# Notebook: fitting a helical minibinder to a VOC domain-containing protein

The target is a VOC domain-containing protein from Pseudomonadota; the sequence shown may be one domain of it. The binder is a 71-residue helical minibinder. Every structure and every verdict on binding below comes from computation, and nothing has been measured at the bench.

Target sequence: MALPGKIAALGDMMQLAFVPEDFDAAVKHWTQTMGVGPFFIIEGIHLDGMKYRGQPTQAVFDLALAYWGDIQIELIRPRDDHPSIYRGEYGSTGNGLHHVCILVDDIAEARRVCAEANAEVVIEGTFGTSEVIYVDAGAKNGCGGPGTLVEILQQAKDGPDLFGMIKAAGVGWDGSEPLRKLG

Starting binder sequence: MDSKEFDKRVMENFLKWARKDLEKALKNGGDFDKLVAEYRENIEKYFPPEQKKEVMKIFEKIVEELKKKYS

Predicted structure:
């Protein structure tokens, strides 16, 4: 168990996320070589009130999700060059890890924990009743930058359980229809 | 797209994939009844109460249509 009051105590890591150099090649790799799927894609996402380092941004991206057991694999395809964690300082990490994710029930508490840890909030935004931040927890310790981001997500409380549906679709999946539209 | 329109599209795509899976089971000799039961359980588990009733109603209509088509 993680040390109380620290970022890792907010929840277990449940996602490995990538911004692959070739999105289509990554989908094929994960579904064919790794056998992880089916992936569900949401295209054209823009978070309401999206800010990058405190400044409004119009960034749009696609994401595709699948489950490797209890761990979600996320593949991101940026759609523009507006400021975001998918460009510039935090941009492509090659085909390496871009961020991990923790799910929380209380994002206000998560923000307080991150502030105490001097973790910089680099992205924030909402979608319906869900709220997300991305933090660079190592920025002030010389351990931050590309590949070190932590996504902290408070899921919507009144919609379908998307992650549950995606995970369930992977159980007994026969390899067919490896990339499916979700929204 | 607002979150309500997104939730509606999620329902529509879920039912589309459910129809495909069920039809594949009927064409390829899979266990149709087991798959139907799994989808019923998933609808109960993953959709909020208001949307769940609509999703289940449409799903059951899909099941009946497929049974007639492949009888």
């Amino acid at each position: 168990m993680a040390l109380p009051g620290k970022i890792a105590a907010l929840g277990d890591m449940m996602q490995l996320a990538f911004v692959p150099e070739d999105f289509d090649a990554a989908v094929k790799h994960w579904t064919q070589t790794m056998g992880v799927g089916p992936f569900f894609i949401i295209e054209g996402i823009h978070l309401d009130g999206m800010k990058y380092r405190g400044q409004p941004t119009q960034a749009v991206f696609d994401l595709a999700l699948a489950y490797w057991g209890d761990i979600q694999i996320e593949l991101i395809r940026p759609r523009d060059d507006h400021p975001s964690i998918y460009r510039g300082e935090y941009g492509s990490t090659g085909n390496g890890l871009h961020h991990v994710c923790i799910l929380v029930d209380d994002i206000a508490e998560a923000r307080r924990v991150c502030a105490e840890a001097n973790a910089e909030v680099v992205i924030e935004g909402t979608f319906g009743t869900s709220e997300v931040i991305y933090v660079d927890a190592g920025a002030k310790n010389g351990c931050g930058g590309p590949g070190t981001l932590v996504e902290i997500l408070q899921q919507a409380k009144d919609g379908p359980d998307l992650f549950g549906m995606i995970k369930a679709a992977g159980v007994g999946w026969d390899g067919s229809e490896p990339l499916r539209k979700l929204g | 797209m607002d979150s309500k329109e997104f939730d509606k599209r999620v329902m529509e795509n879920f039912l589309k994939w459910a129809r495909k899976d069920l039809e594949k089971a009927l064409k390829n000799g899979g266990d149709f009844d087991k798959l139907v039961a799994e989808y019923r359980e998933n609808i109960e588990k993953y959709f909020p109460p208001e949307q769940k009733k609509e999703v289940m109603k449409i799903f059951e209509k899909i099941v009946e249509e497929l049974k007639k088509k492949y009888s």

In the starting model, helix 1 of the binder does most of the touching. Phe6 and Val10 meet a greasy patch on the target that includes Ile42, Phe127, Leu162, Met165 and Leu182. Further along the helix, Trp17 and Lys24 reach a more polar stretch around target Asp174, Ser176, Glu177 and Arg180. Binder residues Tyr46, Phe47 and Pro48, at the end of helix 2 and in the loop after it, cover target residues 159 to 168. Each round applies its substitutions to the current lead, which at first is this design.

## Round 1: Lys4Gly/Trp17Val

Both positions are in helix 1. Lys4 has no lasting contact with the target, while Trp17 lies against target Glu177 and Arg180.

Predicted affinity is lower, and the starting design remains the current lead. Val17 only grazes Arg180, although binder Lys20 gains a salt bridge with target Glu177. The smaller side chain probably gives up useful contact area, but Lys4Gly came along and its share is unknown.

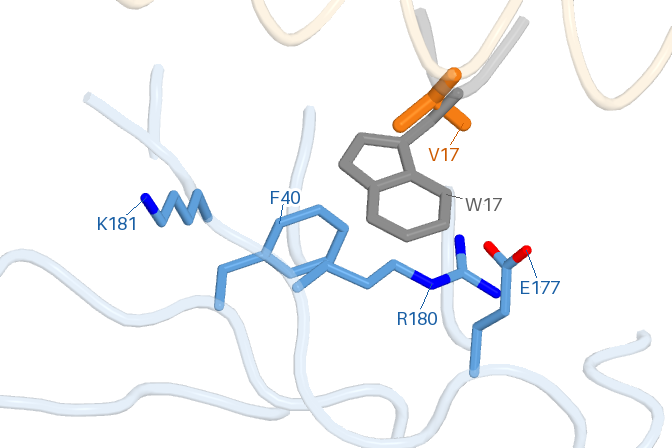
Close-up of Trp17Val, old side chain gray and new one orange, with target Phe40, Glu177, Arg180 and Lys181 in blue. Here and below, any dashes link polar atoms that lie close in one sampled model; the text counts only contacts that most of the models share.

## Round 2: Ser3Leu/Val10Trp

Ser3, near the start of helix 1, lightly touches target Phe127 and Gly128. Val10 sits mid-patch against target Pro160, Leu162, Met165 and Leu182.

The lead does not change, because predicted affinity comes out lower. Leu3 now rests on Gly128, and Trp10 meets the same four residues that Val10 did. The contacts do not explain the drop; crowding by the bulky Trp10 is one possibility.

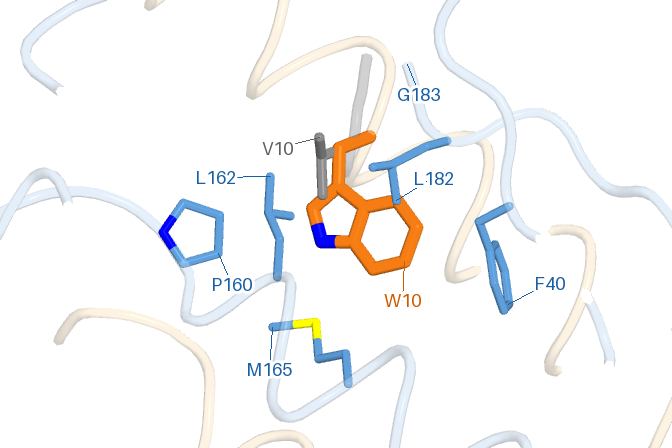
Close-up of Val10Trp with target Phe40, Pro160, Leu162, Met165, Leu182 and Gly183.

## Round 3: Val10Asn/Gln51His

Val10 is again the starting point, with its four largely greasy target neighbors. Gln51, in helix 3, has only a light touch on target Pro160.

This pair is costly: predicted affinity is much lower, and the lead stays put. Asn10 swaps its nonpolar contacts for a hydrogen bond to the backbone of target Gly183, and binder Asn13 loses its own bond to the Leu182 backbone. A polar side chain likely suits this greasy spot poorly. His51 merely brushes Asp158.

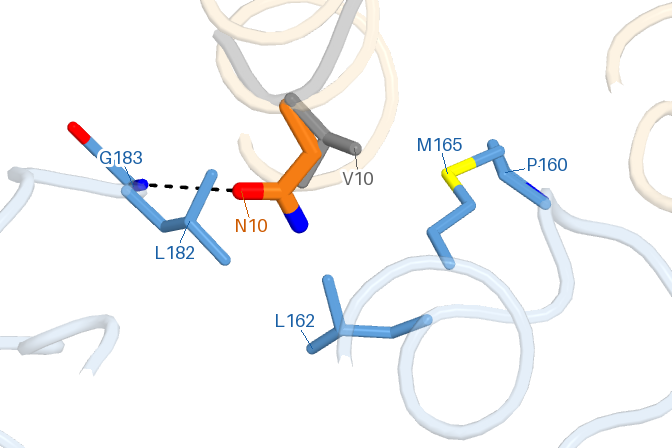
Close-up of Val10Asn with target Pro160, Leu162, Met165, Leu182 and Gly183.

## Round 4: Phe6Leu/Phe47Asn

Phe6, in helix 1, contacts target Ile42, Phe127, Leu162 and Gly183. Phe47, in the loop after helix 2, covers target Pro160 and Met165.

Predicted affinity drops, so neither substitution is carried forward. Leu6 keeps Ile42 and Phe127 but misses Leu162 and Gly183, while Asn47 hardly reaches Pro160. Lost nonpolar contact is the likely cause, though the two positions cannot be separated here.

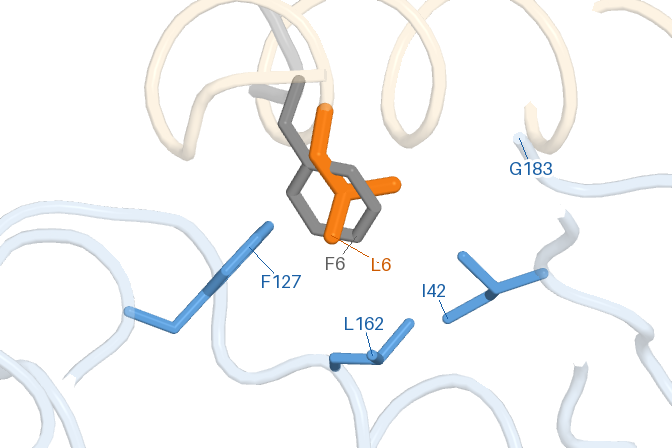
Close-up of Phe6Leu with target Ile42, Phe127, Leu162 and Gly183.

## Round 5: Lys4Arg/Lys24Phe

Lys4 still faces away from any lasting partner. Lys24, toward the far end of helix 1, forms a salt bridge with target Asp174 and a hydrogen bond to Ser176.

The result is a lower predicted affinity, and the lead is kept. Phe24 finds no stable target contact, and Arg4 finds none either. Phe cannot replace the charge pairing with Asp174, which probably accounts for much of the loss.

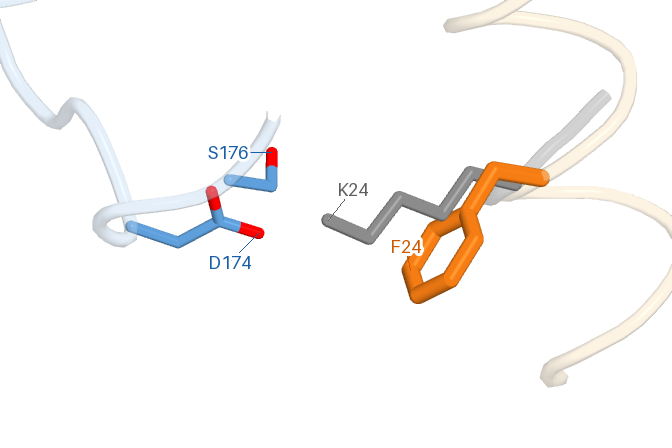
Close-up of Lys24Phe with target Asp174 and Ser176.

## Round 6: Phe47Thr

This round tests the loop position alone. Phe47 rests on target Pro160 and Met165.

Predicted affinity is about unchanged, so the lead stands. Thr47 makes no lasting contact, and Phe6 and Arg9 also lose some of theirs. In exchange, binder Met11 moves onto Pro160 and Met165, and binder Phe14 meets target Phe40. These new nonpolar contacts may compensate for the missing ring.

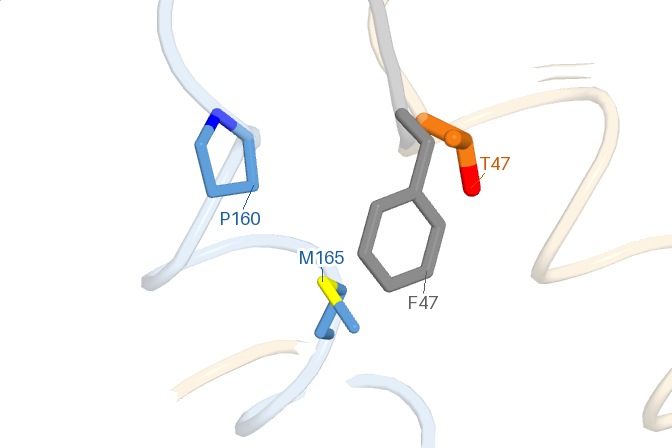
Close-up of Phe47Thr with target Pro160 and Met165.

## Round 7: Asp7Tyr

Asp7, in helix 1 beside Phe6, touches target Pro160.

Here predicted affinity is higher, and the design with Tyr7 becomes the current lead. Tyr7 lies on both Gly159 and Pro160, while Val10 lets go of Pro160. Since this is the only substitution, the gain belongs to it; a larger, aromatic surface against the proline is the likely reason.

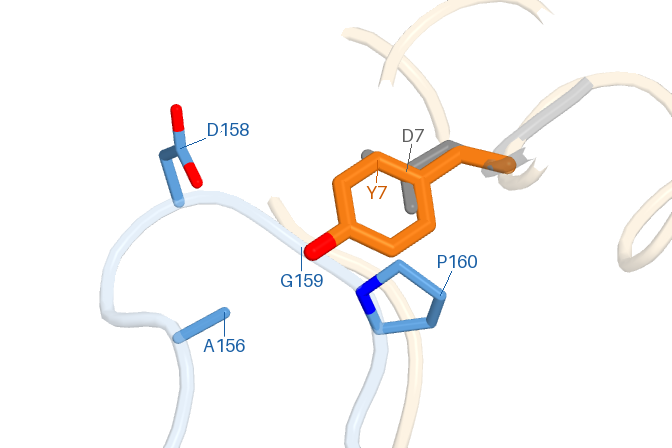
Close-up of Asp7Tyr with target Ala156, Asp158, Gly159 and Pro160.

## Round 8: Trp17Tyr/Tyr46Asn

Trp17 contacts target Glu177 and Arg180. Tyr46, in helix 2, touches target Asp161, Gly164, Met165 and Ala168; it pairs backbone to backbone with Asp161, and its side chain hydrogen-bonds to the backbone of Gly164.

Predicted affinity rises again, and both substitutions enter the lead. Tyr17 stays on Arg180 and adds a hydrogen bond to the Lys181 backbone. Asn46 keeps both hydrogen bonds, losing only Ala168. Elsewhere, binder Asp21 gains a salt bridge with Arg180. Added polar pairing may help, but credit cannot be divided between the two.

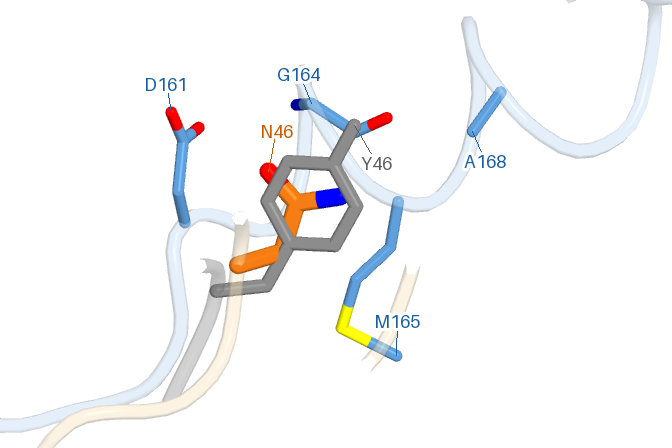
Close-up of Tyr46Asn with target Asp161, Gly164, Met165 and Ala168.

## Round 9: Asn46Leu

Asn46 now holds the helix 2 position, with its backbone pairing to target Asp161 and its side-chain hydrogen bond to the Gly164 backbone.

There is no real change in predicted affinity, and the lead keeps Asn46. Leu46 still lies against Asp161, Gly164 and Met165, and the backbone pairing survives, but the side-chain bond is gone. Retained contact probably offsets that loss.

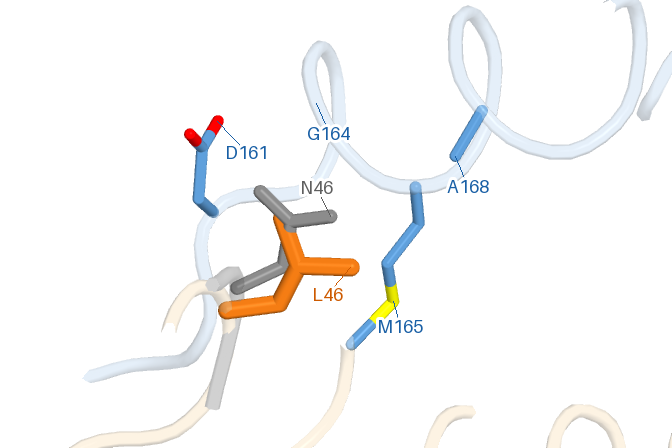
Close-up of Asn46Leu with target Asp161, Gly164, Met165 and Ala168.

## Round 10: Asn46Asp

The same Asn46 is replaced once more, this time by a side chain of similar size that carries a negative charge.

The model puts predicted affinity lower, and Asn46 stays in the lead. Asp46 keeps the backbone pairing but sits close to target Asp161, another negative charge, and loses contact with Gly164. Repulsion between like charges is a plausible reason.

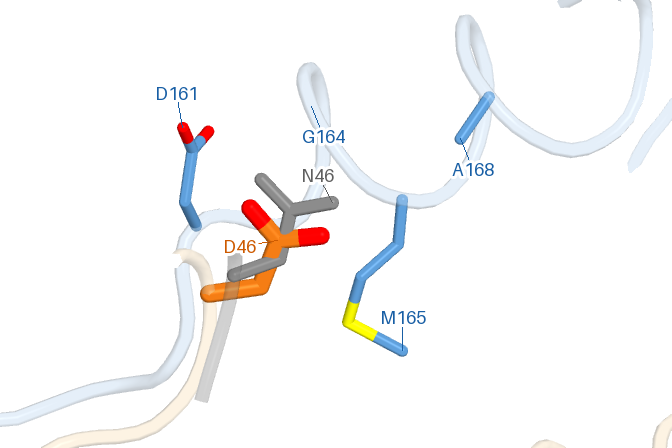
Close-up of Asn46Asp with target Asp161, Gly164, Met165 and Ala168.

## Round 11: Tyr7Glu/Lys24Arg

In the current lead, Tyr7 covers target Asp158, Gly159 and Pro160 and hydrogen-bonds to Asp158. Lys24 pairs with target Asp174 and touches Ser176.

Predicted affinity holds about level, so the lead is not replaced. Glu7 retains only Pro160. Arg24 keeps the salt bridge and adds a hydrogen bond to Ser176, but lies near the like charge of target Arg180. Gains at one position may balance losses at the other.

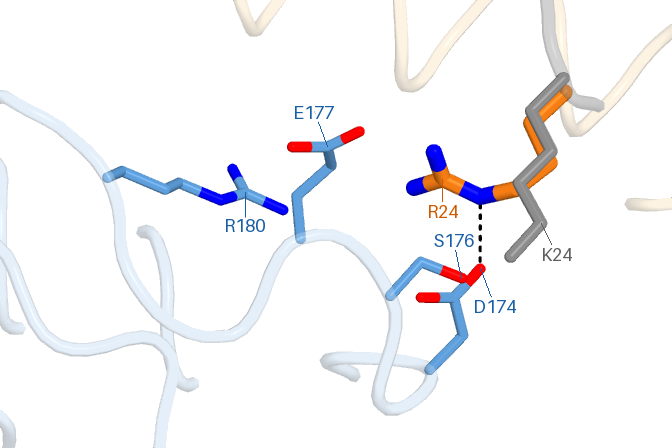
Close-up of Lys24Arg with target Asp174, Ser176, Glu177 and Arg180.

## Round 12: Met1Ala/Phe6Ile

Met1, at the flexible start of the binder, touches target Phe127, and its backbone hydrogen-bonds to Asp48. Phe6 still fills the patch formed by Ile42, Phe127, Leu162 and Gly183.

Predicted affinity is much lower, and the lead survives intact. Ala1 makes no lasting contact, and Ile6 keeps only Phe127. Both substitutions shrink nonpolar side chains, so lost contact area is the likely cause, shared in unknown proportion.

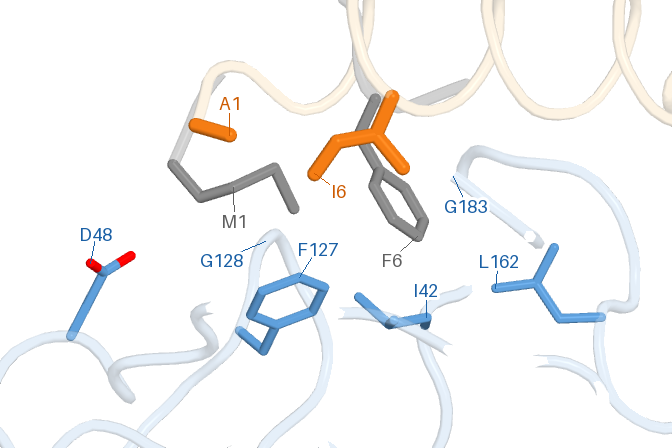
Close-up of Met1Ala and Phe6Ile with target Ile42, Asp48, Phe127, Gly128, Leu162 and Gly183.

## Round 13: Ser3Asp/Asn13Gln

Ser3 lightly touches target Gly128, Thr129 and Asp158. Asn13, midway along helix 1, rests on target Lys181 and hydrogen-bonds to the backbone of Leu182.

A much lower predicted affinity follows, and the lead remains. Gln13 still touches Lys181 but loses the bond to Leu182, and Tyr17 loses its bond to the Lys181 backbone. The longer Gln may fit less well, but Ser3Asp could contribute too.

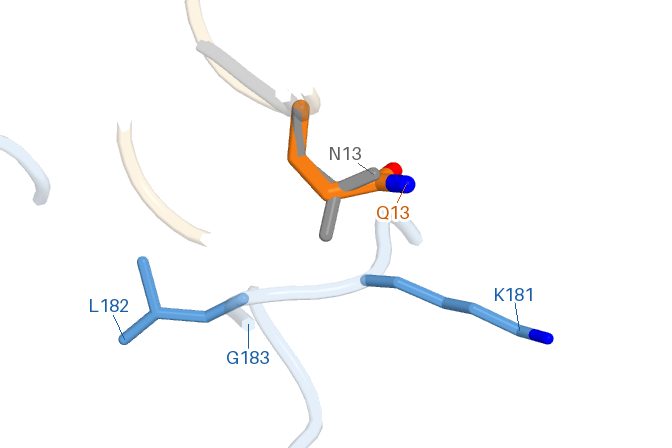
Close-up of Asn13Gln with target Lys181, Leu182 and Gly183.

## Round 14: Ser3Ile/Lys20Leu

Ser3 has the same light contacts as before. Lys20, in helix 1, only skims target Glu177.

Predicted affinity stays about where it was, as does the lead. Ile3 gains nonpolar contact with Phe127 and Gly128, but Leu20 has no stable partner and Met1 loses its backbone bond to Asp48. The gains and losses may simply cancel.

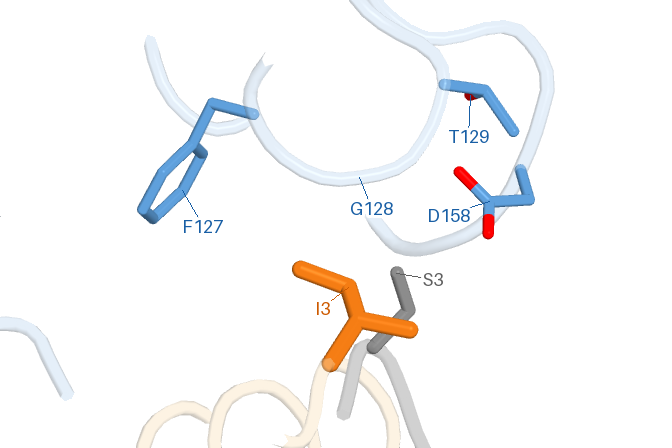
Close-up of Ser3Ile with target Phe127, Gly128, Thr129 and Asp158.

## Round 15: Lys24His/Glu38Asn

Lys24 holds its salt bridge with target Asp174 and its contact with Ser176. Glu38, in helix 2, lightly touches target Val171.

Predicted affinity is higher, and both substitutions join the lead. His24 hydrogen-bonds to Asp174 and stays on Ser176, while Asn38 touches Val171 as lightly as Glu38 did. Binder Asn42 also gains a hydrogen bond to the Met165 backbone. The polar link to Asp174 thus survives, but the source of the gain is not isolated.

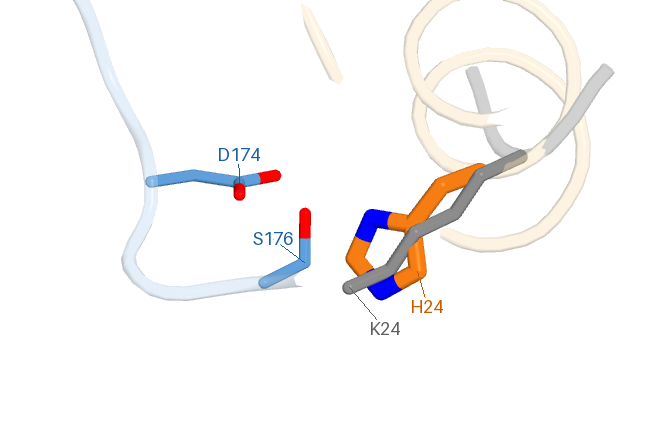
Close-up of Lys24His with target Asp174 and Ser176.

## Round 16: Phe6Ile/Pro48Asp

Phe6 retains its four target neighbors. Pro48, in the loop after helix 2, lies on target Gly159 and Pro160.

The pair lowers predicted affinity and is dropped. Ile6 has no lasting contact this time, and Asp48 of the binder keeps only Gly159. Lost nonpolar contact at both places is the likely reason.

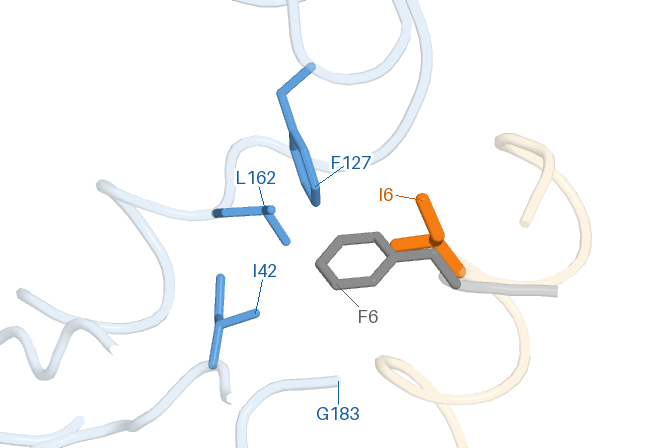
Close-up of Phe6Ile with target Ile42, Phe127, Leu162 and Gly183.

## Round 17: Phe6Asp

Phe6 is now replaced on its own, by a small, charged side chain facing target Ile42, Phe127, Leu162 and Gly183.

Predicted affinity is lower, and Phe6 stays. Asp6 keeps none of those contacts; a new hydrogen bond from binder Asn13 to the Gly183 backbone does not make up for them. A charge is probably a poor match for this greasy pocket.

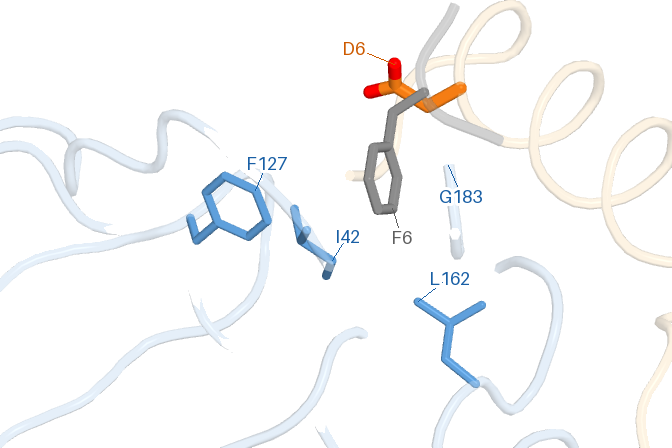
Close-up of Phe6Asp with target Ile42, Phe127, Leu162 and Gly183.

## Round 18: Asp21Gln/His24Ser

Asp21 forms a salt bridge with target Arg180. Its helix 1 neighbor His24 hydrogen-bonds to target Asp174 and touches Ser176.

Predicted affinity is much lower, and the lead is unchanged. Neither Gln21 nor Ser24 makes a lasting contact, and Lys20 loses its salt bridge with Glu177. Losing charged and polar pairings together likely explains the fall, without showing which matters most.

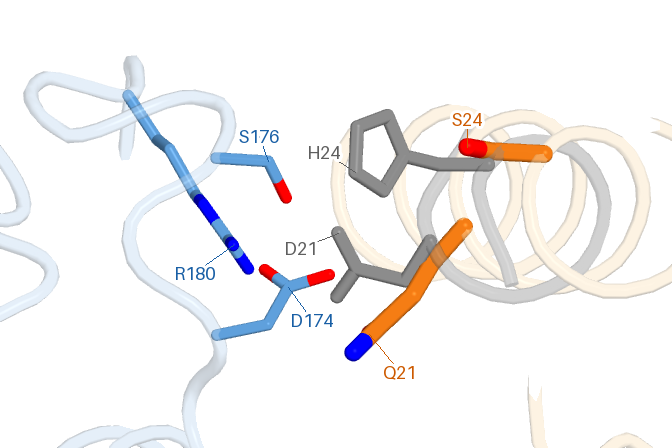
Close-up of Asp21Gln and His24Ser with target Asp174, Ser176 and Arg180.

## Where the design ends up

The best design is the lead set in Round 15. It differs from the start by Asp7Tyr, Trp17Tyr, Lys24His, Glu38Asn and Tyr46Asn, and its predicted affinity is much higher.

Final binder sequence: MDSKEFYKRVMENFLKYARKDLEHALKNGGDFDKLVANYRENIEKNFPPEQKKEVMKIFEKIVEELKKKYS

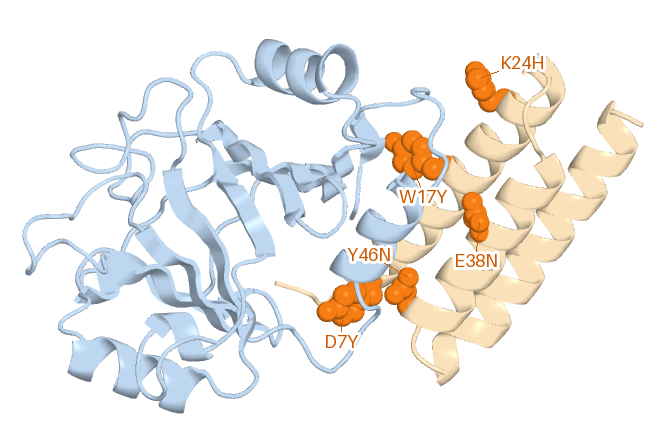
The whole final complex, target pale blue and binder pale orange, with side chains that differ from the start as orange spheres.

## What this target wants from a binder

The predictions favor a large aromatic at binder position 6, against target Ile42, Phe127, Leu162 and Gly183: Leu, Ile and Asp all accompany losses, and Asp does so alone. Position 10 favors a modest nonpolar side chain such as Val, though both alternatives were tested in pairs.

At position 7, Tyr clearly improves on Asp over Gly159 and Pro160. Glu came out level, but only alongside Lys24Arg.

The polar end calls for matched partners. Position 24 does best with a side chain that reaches Asp174, as Lys, Arg and His do and Phe and Ser do not. Asp21 facing Arg180, and Asn13 bonding to the Leu182 backbone, look worth keeping, though each was tested only in a pair. Tyr suits position 17, with the same caution.

Position 46 accepts Asn or Leu, but a negative charge beside target Asp161 is best avoided. Position 47 is forgiving, since Thr alone costs nothing noticeable.